The starting design was an antibody Fv, with heavy (HC) and light (LC) chain variable domains, set against a bacterial DUF503 domain-containing protein.

Target sequence: MQISICKINARIYASHSLKEKRRVISSIKDKVSSKYKVSIAEVGFLDSPQLTEIGISIVSNRSKHSESVIDKVLEYIEGNFPSIEVIEIDRETIGGF

Starting design: VH: EVQLQESGPGLVKPSETLSLTCTVSGDSISNYNLNWIRQPPGRALEWMGYINYKGMPSYSLSLRSRITISRDTSKNQYSLRLSSVTAADTAMYYCALNGPGQPFGIYWGQGTTVTVSS VL: DIVLTQSPSSLSASVGDRVTITCRASESISFASISFLHWFQQKPGKAPKLLIYLASHLESGVPSRFSGSGSGTDFTLTISSLQPEDFATYYCQQVVILPFTFGQGTKLEIK

Predicted complex (target, then binder):
């Protein structure tokens, strides 16, 4: 069993309030989970109007598949949400379960 | 090598619009956050705003009502417009780039002086 | 807006001296275990030159006598042995929270 995890540290542009940031985050979560079979959540900076940490995970029997899905999710987020500016990506695949 | 050059009128009359262009060579501007920074004579540097690599502008609060930053990727140029200028807008103006998701590696132009005077 | 306060605003020093300049942020500029603070050197009539990025990383081509440290809200730039070409104005900048902001500057003069 393989688990791929990814943490995205990002700035949300044009957010004037925490409410506006949360709308962007909800849209990302809804569209990503609709298109990909991954778990996704905001995992840090929940009360920041401009900063966010987004966590993504996927379980698979093959690390090549789970890593490929993470790659596609990252491309999708970068390409389809003009208001997110990705600052750093931390990712890892954990096996032996 | 990425190189930047500011261009535009050095003298602007009060109440008119200051207009500057930054011409970039060595790489596509679509890879960068595209900044404008100014420095009044003998004063500190002031970040005015940028247009990010996705084409989304953001401006300092004090200038937000008067500033527009835009880009033209086909010419590899980006521009600054600052309306309703006063003597307080007299400064050296710099264009500057930084990579997306990479807060270092900023490239700067040489700067161009703009004087606001009758 | 995050205010960056540099200390001192100016100082006089001799060639060979060890110089320390501080930058204090009005709120934390650390995010993702990274401190988003840059140090610049500016000589009269010239564009600013990047010295230190992300609080502690030396920019390529910058002499090793320059170093940076700090995290959260408190940062320092150190010049271990001052050289004649180091007399300039130094600025800190934060690049984590829009609008990005600069410190007011520290002018380093020859004694």
């Amino acid at each position: 069993m393989q688990i791929s995890i990814c943490k995205i540290n990002a700035r949300i542009y044009a957010s004037h309030s925490l409410k506006e940031k949360r709308r962007v985050i909800s849209s990302i979560k809804d569209k990503v989970s609709s298109k990909y079979k991954v778990s996704i959540a905001e995992v840090g900076f929940l009360d920041s109007p401009q900063l966010t940490e987004i966590g993504i995970s996927i379980v698979s029997n093959r690390s090549k598949h789970s890593e490929s899905v993470i790659d596609k999710v990252l491309e999708y987020i970068e390409g389809n949400f003009p208001s997110i500016e990705v600052i750093e990506i931390d990712r890892e695949t954990i096996g032996g379960f | 090598e990425v190189q930047l050059q500011e261009s535009g009128p050095g003298l602007v009359k009060p109440s008119e619009t200051l207009s500057l262009t930054c011409t970039v060579s060595g790489d596509s501007i679509s890879n960068y956050n595209l900044n404008w920074i100014r420095q009044p004579p003998g004063r500190a540097l002031e970040w005015m705003g940028y247009i990010n690599y996705k084409g989304m502008p953001s401006y300092s609060l004090s200038l937000r009502s008067r500033i527009t930053i835009s880009r033209d990727t086909s010419k590899n140029q980006y521009s600054l417009r600052l309306s309703s200028v006063t003597a307080a807008d007299t400064a050296m103006y710099y264009c500057a780039l930084n990579g997306p998701g990479q807060p270092f590696g900023i490239y700067w132009g040489q700067g161009t002086t703009v004087t606001v005077s009758s | 807006d995050i205010v960056l306060t540099q200390s001192p605003s100016s100082l006089s020093a001799s060639v060979g001296d060890r110089v320390t300049i501080t930058c204090r942020a009005s709120e934390s500029i650390s995010f993702a275990s990274i401190s988003f603070l840059h140090w610049f050197q500016q000589k009269p009539g010239k564009a600013p030159k990047l010295l230190i990025y992300l609080a502690s990383h030396l920019e390529s081509g910058v002499p090793s006598r320059f170093s940076g440290s700090g995290s959260g809200t408190d940062f320092t730039l150190t010049i271990s042995s001052l050289q004649p070409e180091d007399f300039a104005t130094y600025y800190c900048q934060q690049v984590v929270i829009l609008p990005f902001t600069f410190g007011q500057g520290t002018k380093l003069e020859i004694k």

Numbering runs sequentially along each chain, and residues without an HC or LC prefix belong to the target. All structures and outcomes were computed, not determined by experiment.

CDR-H2 lay across Tyr13, the helix residue Glu78 and the stretch from Phe81 to Glu85. CDR-L1 covered a largely nonpolar patch including Phe45, Leu51 and Ile87, while CDR-L3 met Arg11, Gln50 and Leu51. Each design was built on the best so far, the incumbent, and compared with it.

## Design 1: LC Phe31→Trp

LC Phe31, in CDR-L1, rested against Asn9, Ala10, Phe45, Leu51 and Ile87. The binder bearing Trp was predicted to stick to the target worse than the incumbent. No reliable pose emerged; the larger indole may not have fitted a site suited to a phenyl ring.

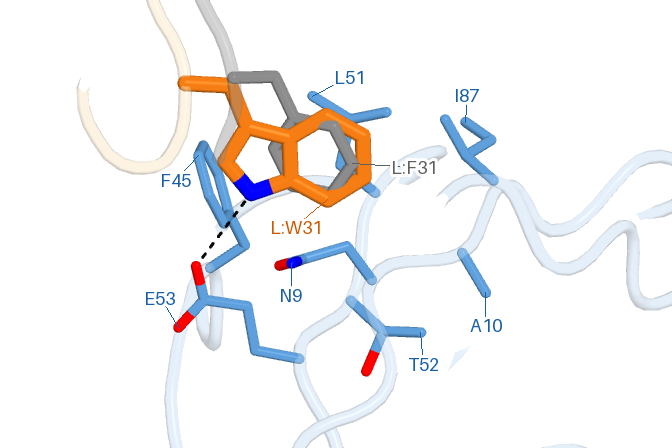
LC Phe31→Trp near Phe45, Leu51 and Ile87, with the old side chain gray, the new one orange and target residues blue. Each close-up shows one of several predicted models, with close polar atoms joined by dashes; some don't hold up in repeat predictions, and the text doesn't count them.

## Design 2: HC Asn52→Tyr

HC Asn52, in CDR-H2, only grazed Pro82 and Glu85. After the swap, the binder was expected to bind much as before. The tyrosine lay against Tyr13 and Glu85 and hydrogen-bonded to the Ile84 backbone, but HC Tyr53 and HC Lys54 each lost a hydrogen bond, perhaps cancelling the gain.

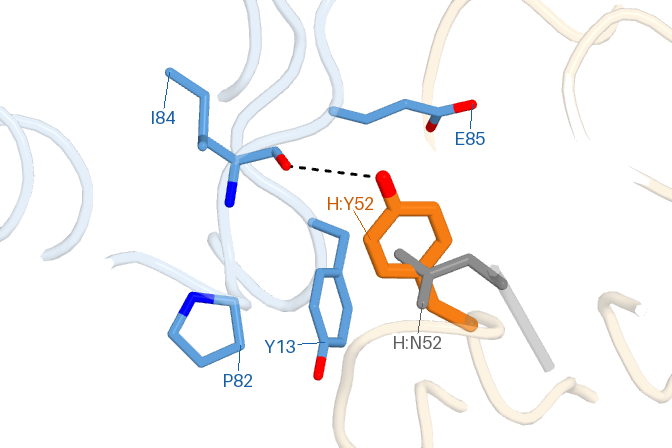
HC Asn52→Tyr with Tyr13, Pro82, Ile84 and Glu85.

## Design 3: HC Met56→Trp

HC Met56, also in CDR-H2, leaned on Tyr13 and Pro82. Swapping in Trp left an about equally good predicted binder. The indole kept both contacts and reached Ser83, so there seemed to be room for bulk but little reward.

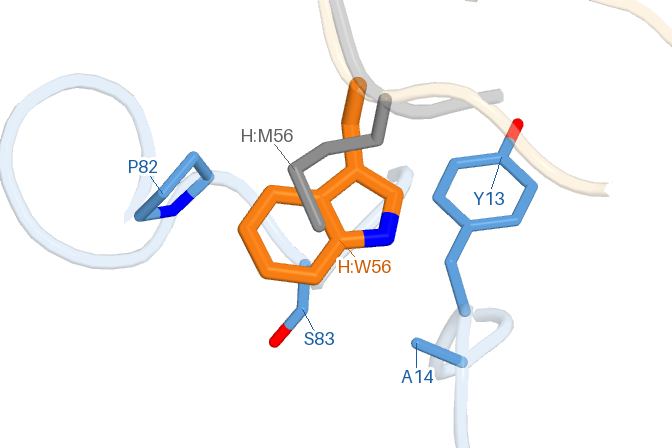
HC Met56→Trp beside Tyr13, Pro82 and Ser83.

## Design 4: HC Met56→Val

A shorter side chain next replaced the methionine touching Tyr13 and Pro82. Val appeared to have no real effect on modelled binding. It retained Pro82, while HC Asn52 took up packing against Tyr13. The position evidently tolerated nonpolar residues of quite different sizes.

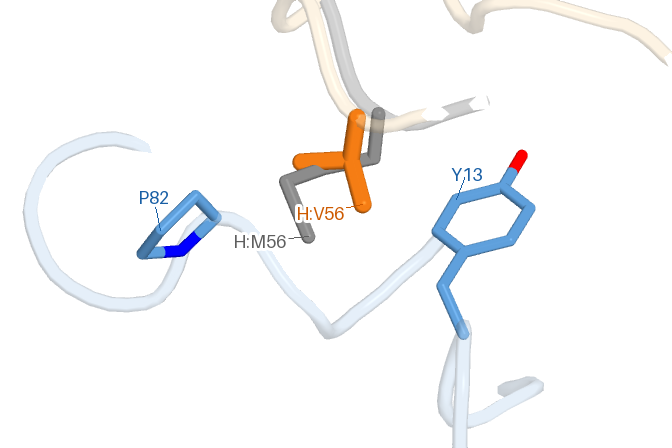
HC Met56→Val with Tyr13 and Pro82.

## Design 5: LC Val96→Ile

LC Val96, in CDR-L3, touched Leu51 and hydrogen-bonded through its backbone to Arg11. For the Ile variant, predicted affinity fell relative to the incumbent. Both contacts survived, although LC Phe31 lost touch with Ala10. So small a difference did not clearly explain the decline.

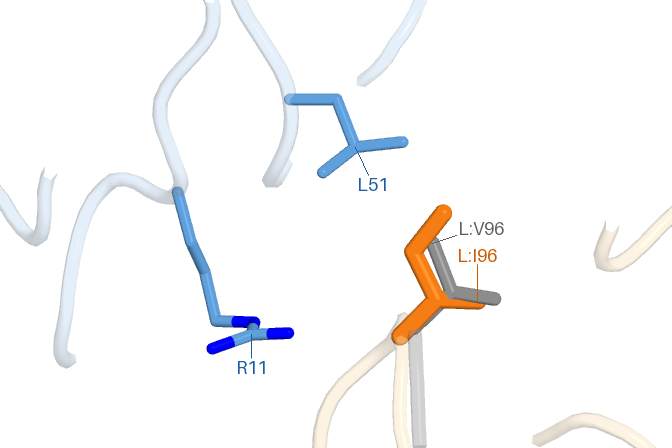
LC Val96→Ile with Arg11 and Leu51.

## Design 6: HC Lys54→Ile and LC Val95→Tyr

HC Lys54 formed a salt bridge with Glu78, packed against Pro82 and hydrogen-bonded to the backbones of Glu78, Phe81 and Ile84. The backbone of LC Val95 bonded to Arg11. The binder bearing both swaps was predicted to stick far worse than the incumbent, and could not be placed reliably. Isoleucine cannot replace lysine's charge or side-chain hydrogen bonds, a plausible cause, but the tyrosine may also have contributed.

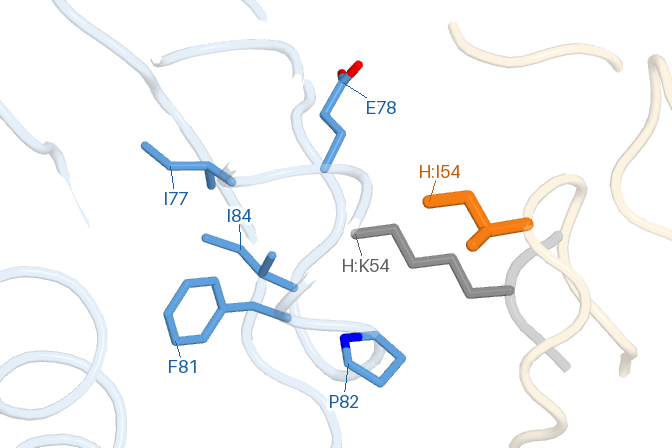
HC Lys54→Ile among Glu78, Phe81, Pro82 and Ile84.

## Design 7: LC Ala32→Thr

LC Ala32, in CDR-L1, sat against Asn9. After the swap, predicted binding was about as before. Threonine merely brushed Lys7, Asn9, Phe45 and Glu53. New hydrogen bonds from HC Asn52 to Glu85 and from HC Tyr53 to the Val86 backbone may have offset packing lost elsewhere.

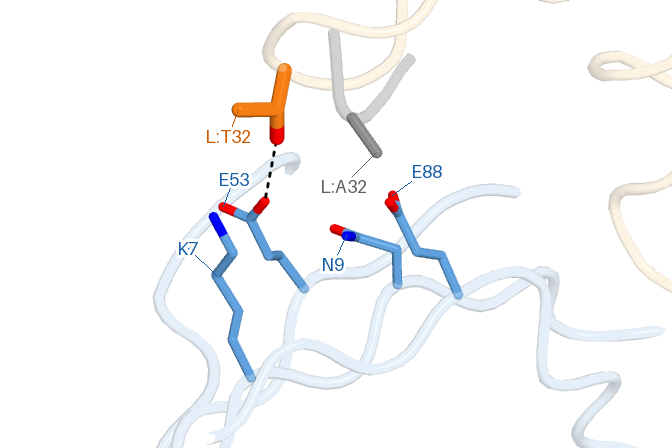
LC Ala32→Thr near Lys7, Asn9, Glu53 and Glu88.

## Design 8: LC Val95→Glu and LC Val96→Tyr

Both valines held Arg11 through their backbones, and LC Val96 also touched Leu51. Swapping in Glu and Tyr gave a weaker predicted binder, with no dependable pose. An acid near Arg11 might look attractive, but burying a charge or crowding the loop with a ring could have been costly. The two effects could not be separated.

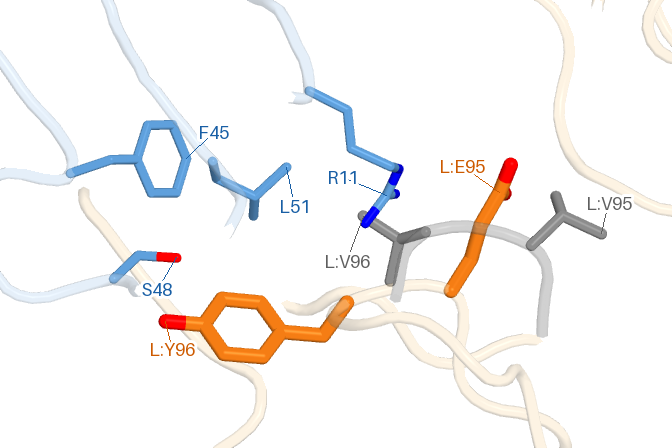
LC Val95→Glu and LC Val96→Tyr with Arg11, Phe45, Ser48 and Leu51.

## Design 9: HC Ser58→Gly and LC Phe31→Tyr

HC Ser58 lay against Tyr13, and LC Phe31 occupied the patch around Leu51 and Ile87. Together the swaps appeared to impair modelled binding. The pose shifted: the glycine scarcely reached Tyr13, and the new tyrosine met Phe45, Asp47 and Ser48. Its hydroxyl may have suited the nonpolar site poorly, though the glycine could share the blame.

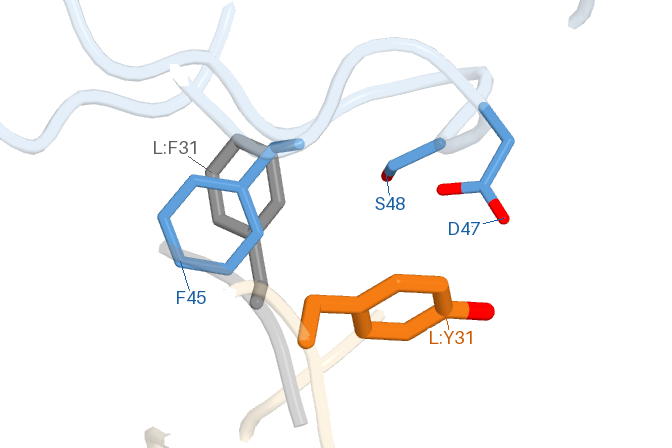
LC Phe31→Tyr with Phe45, Asp47 and Ser48, the old binder overlaid on the new pose.

## Design 10: LC Ile97→Ser

LC Ile97, in CDR-L3, packed against Gln50 and Leu51. For the Ser variant, predicted affinity dropped. No trustworthy pose was found, probably because a small polar side chain could not cover Leu51 as isoleucine had.

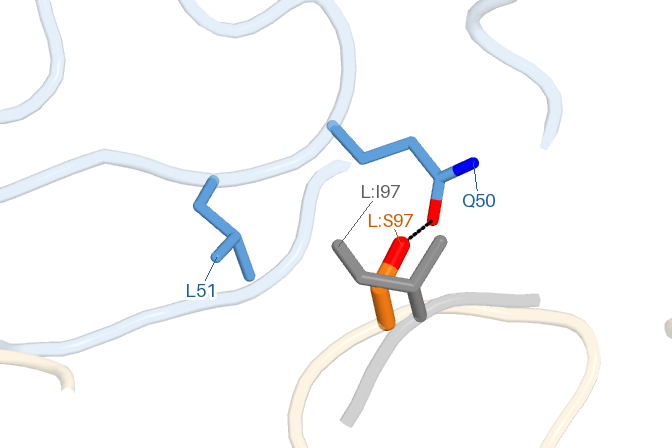
LC Ile97→Ser with Gln50 and Leu51.

## Design 11: HC Gly101→Asp

HC Gly101, in CDR-H3, made only glancing contact with Glu85 and Ile87. The binder bearing Asp was predicted to stick about as well as the incumbent. The aspartate found no lasting partner, which may explain why its charge mattered little. The starting design remained the incumbent.

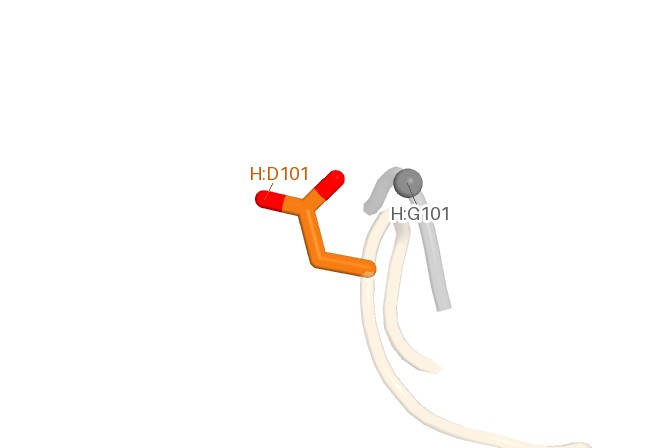
HC Gly101→Asp, with the old binder overlaid on the new pose and no target residue close enough to draw.

## Design 12: HC Gly101→Lys and LC Leu98→Asp

HC Gly101 hardly met the target, whereas LC Leu98, in CDR-L3, lay on Arg11 and Tyr13 and bonded to Gln50 through its backbone. After both swaps, the binder was expected to bind tighter, and it became the incumbent.

The aspartate kept the backbone bond and added hydrogen bonds to His16 and Gln50, suggesting that this polar edge suited an acceptor. HC Asn52 also gained contacts with Tyr13 and the Pro82 backbone. The lysine had no stable contact, but neither swap was tested alone, so neither could take the credit.

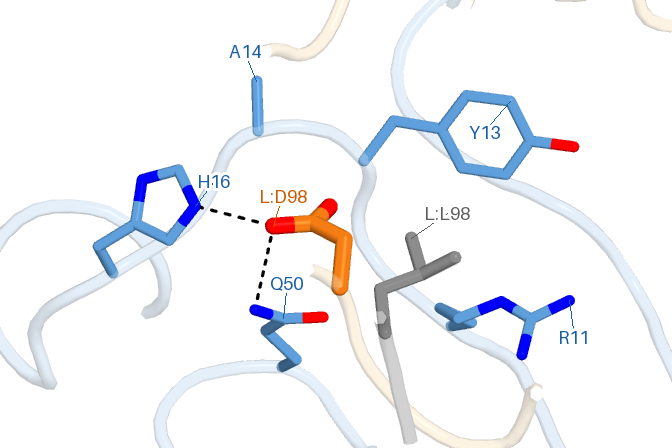
LC Leu98→Asp among Arg11, Tyr13, His16 and Gln50.

## Design 13: LC Phe100→Tyr

LC Phe100, in CDR-L3, packed against Arg11. Swapping in Tyr produced a stronger predicted binder, which was carried forward. The tyrosine itself only skimmed Arg11 and Tyr13. However, HC Asn33 now packed against and hydrogen-bonded to Tyr13, and HC Tyr53 settled on Glu85, while HC Arg64 released His16. The benefit was probably indirect.

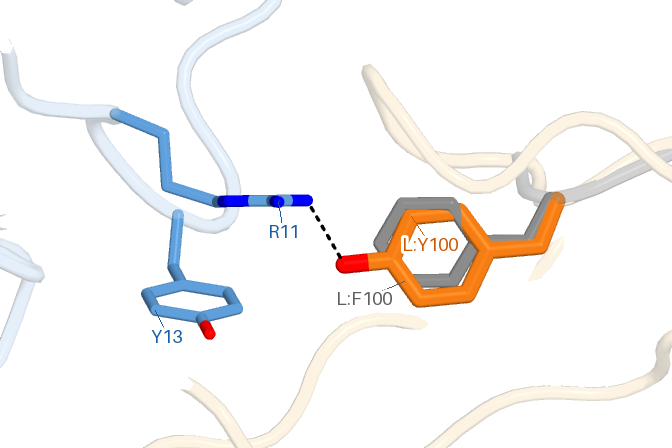
LC Phe100→Tyr with Arg11 and Tyr13.

## Design 14: HC Pro100→Arg

HC Pro100, in CDR-H3, rested on Glu85. Arg appeared to leave modelled binding essentially unchanged, and the incumbent stood. The arginine formed salt bridges with Glu78 and Glu85, but LC Phe36 lost its contact with Ile87. Salt bridges often yield little once the cost of shedding water is paid, as may have happened here.

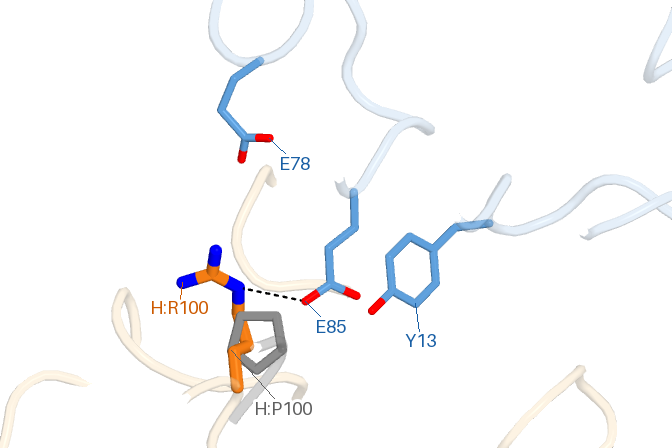
HC Pro100→Arg with Tyr13, Glu78 and Glu85.

## Design 15: HC Lys54→Arg

HC Lys54 still paired with Glu78 and bonded to the backbones of Glu78, Phe81 and Ile84. For the Arg variant, predicted affinity fell. The backbone bonds persisted, but the salt bridge disappeared, as did contacts from HC Asn33 to Tyr13 and from HC Asn52 to Pro82. Positive charge alone seemed insufficient; lysine's compact tip probably fitted better than the broad guanidinium.

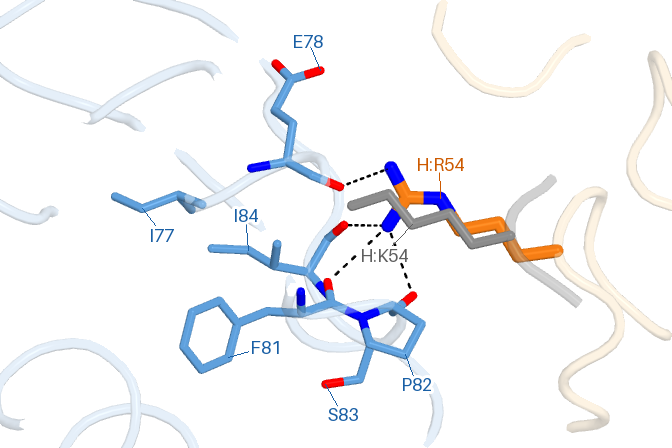
HC Lys54→Arg among Glu78, Phe81, Pro82 and Ile84.

## Design 16: LC Val96→Leu

LC Val96 touched Leu51 and made a backbone bond to Arg11. The binder bearing Leu was predicted to stick better than the incumbent and replaced it. Leucine kept the Leu51 contact, and HC Lys101 now packed against Glu85, although the Arg11 bond and one from LC Asp98 to the Ala14 backbone were lost. These contacts did not fully explain the gain. Leucine branches farther from the backbone than isoleucine and may have fitted better, but the two were tested in different backgrounds.

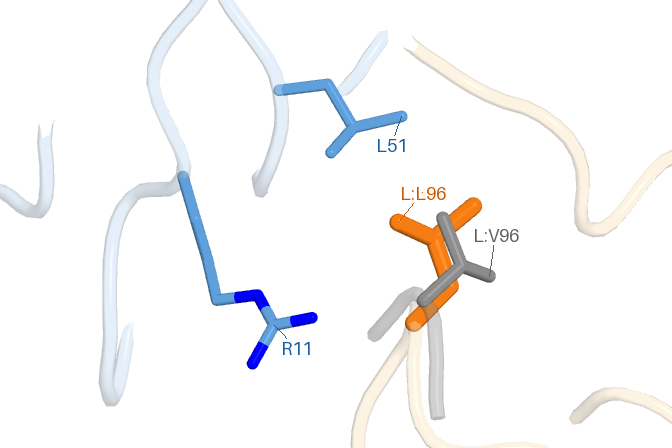
LC Val96→Leu with Arg11 and Leu51.

## What the target wanted

Design 16 was the best overall, with a confidently modelled interface and far better predicted binding than the start. It carried HC Gly101→Lys, LC Val96→Leu, LC Leu98→Asp and LC Phe100→Tyr.

Final design: VH: EVQLQESGPGLVKPSETLSLTCTVSGDSISNYNLNWIRQPPGRALEWMGYINYKGMPSYSLSLRSRITISRDTSKNQYSLRLSSVTAADTAMYYCALNGPKQPFGIYWGQGTTVTVSS VL: DIVLTQSPSSLSASVGDRVTITCRASESISFASISFLHWFQQKPGKAPKLLIYLASHLESGVPSRFSGSGSGTDFTLTISSLQPEDFATYYCQQVLIDPYTFGQGTKLEIK

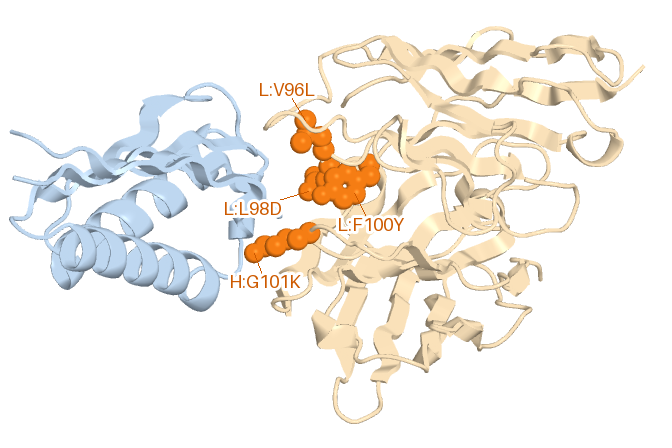
The final complex, with the target pale blue, the binder pale orange and side chains that differ from the start as orange spheres.

The predictions favored two anchors: lysine at HC 54, engaging Glu78 and the nearby backbone, and phenylalanine at LC 31, covering Phe45, Leu51 and Ile87. Around Leu51 they favored aliphatic side chains, with leucine at LC 96, isoleucine at LC 97 and valine retained at LC 95.

At the polar margins they favored the pairing of aspartate at LC 98, facing His16 and Gln50, with lysine at HC 101, which formed a salt bridge with Glu78 in the final model. Tyrosine was preferred at LC 100, alongside HC Asn33, HC Tyr50 and HC Asn52 gathered around Tyr13.

Extra bulk at HC 52 or HC 56 and extra charge at HC 100 brought no predicted benefit. The models argued against arginine at HC 54, tryptophan at LC 31, isoleucine at LC 96 and serine at LC 97. Less certainly, because these swaps came in pairs, they also discouraged isoleucine at HC 54, glycine at HC 58, glutamate at LC 95 and tyrosine at LC 31, 95 or 96.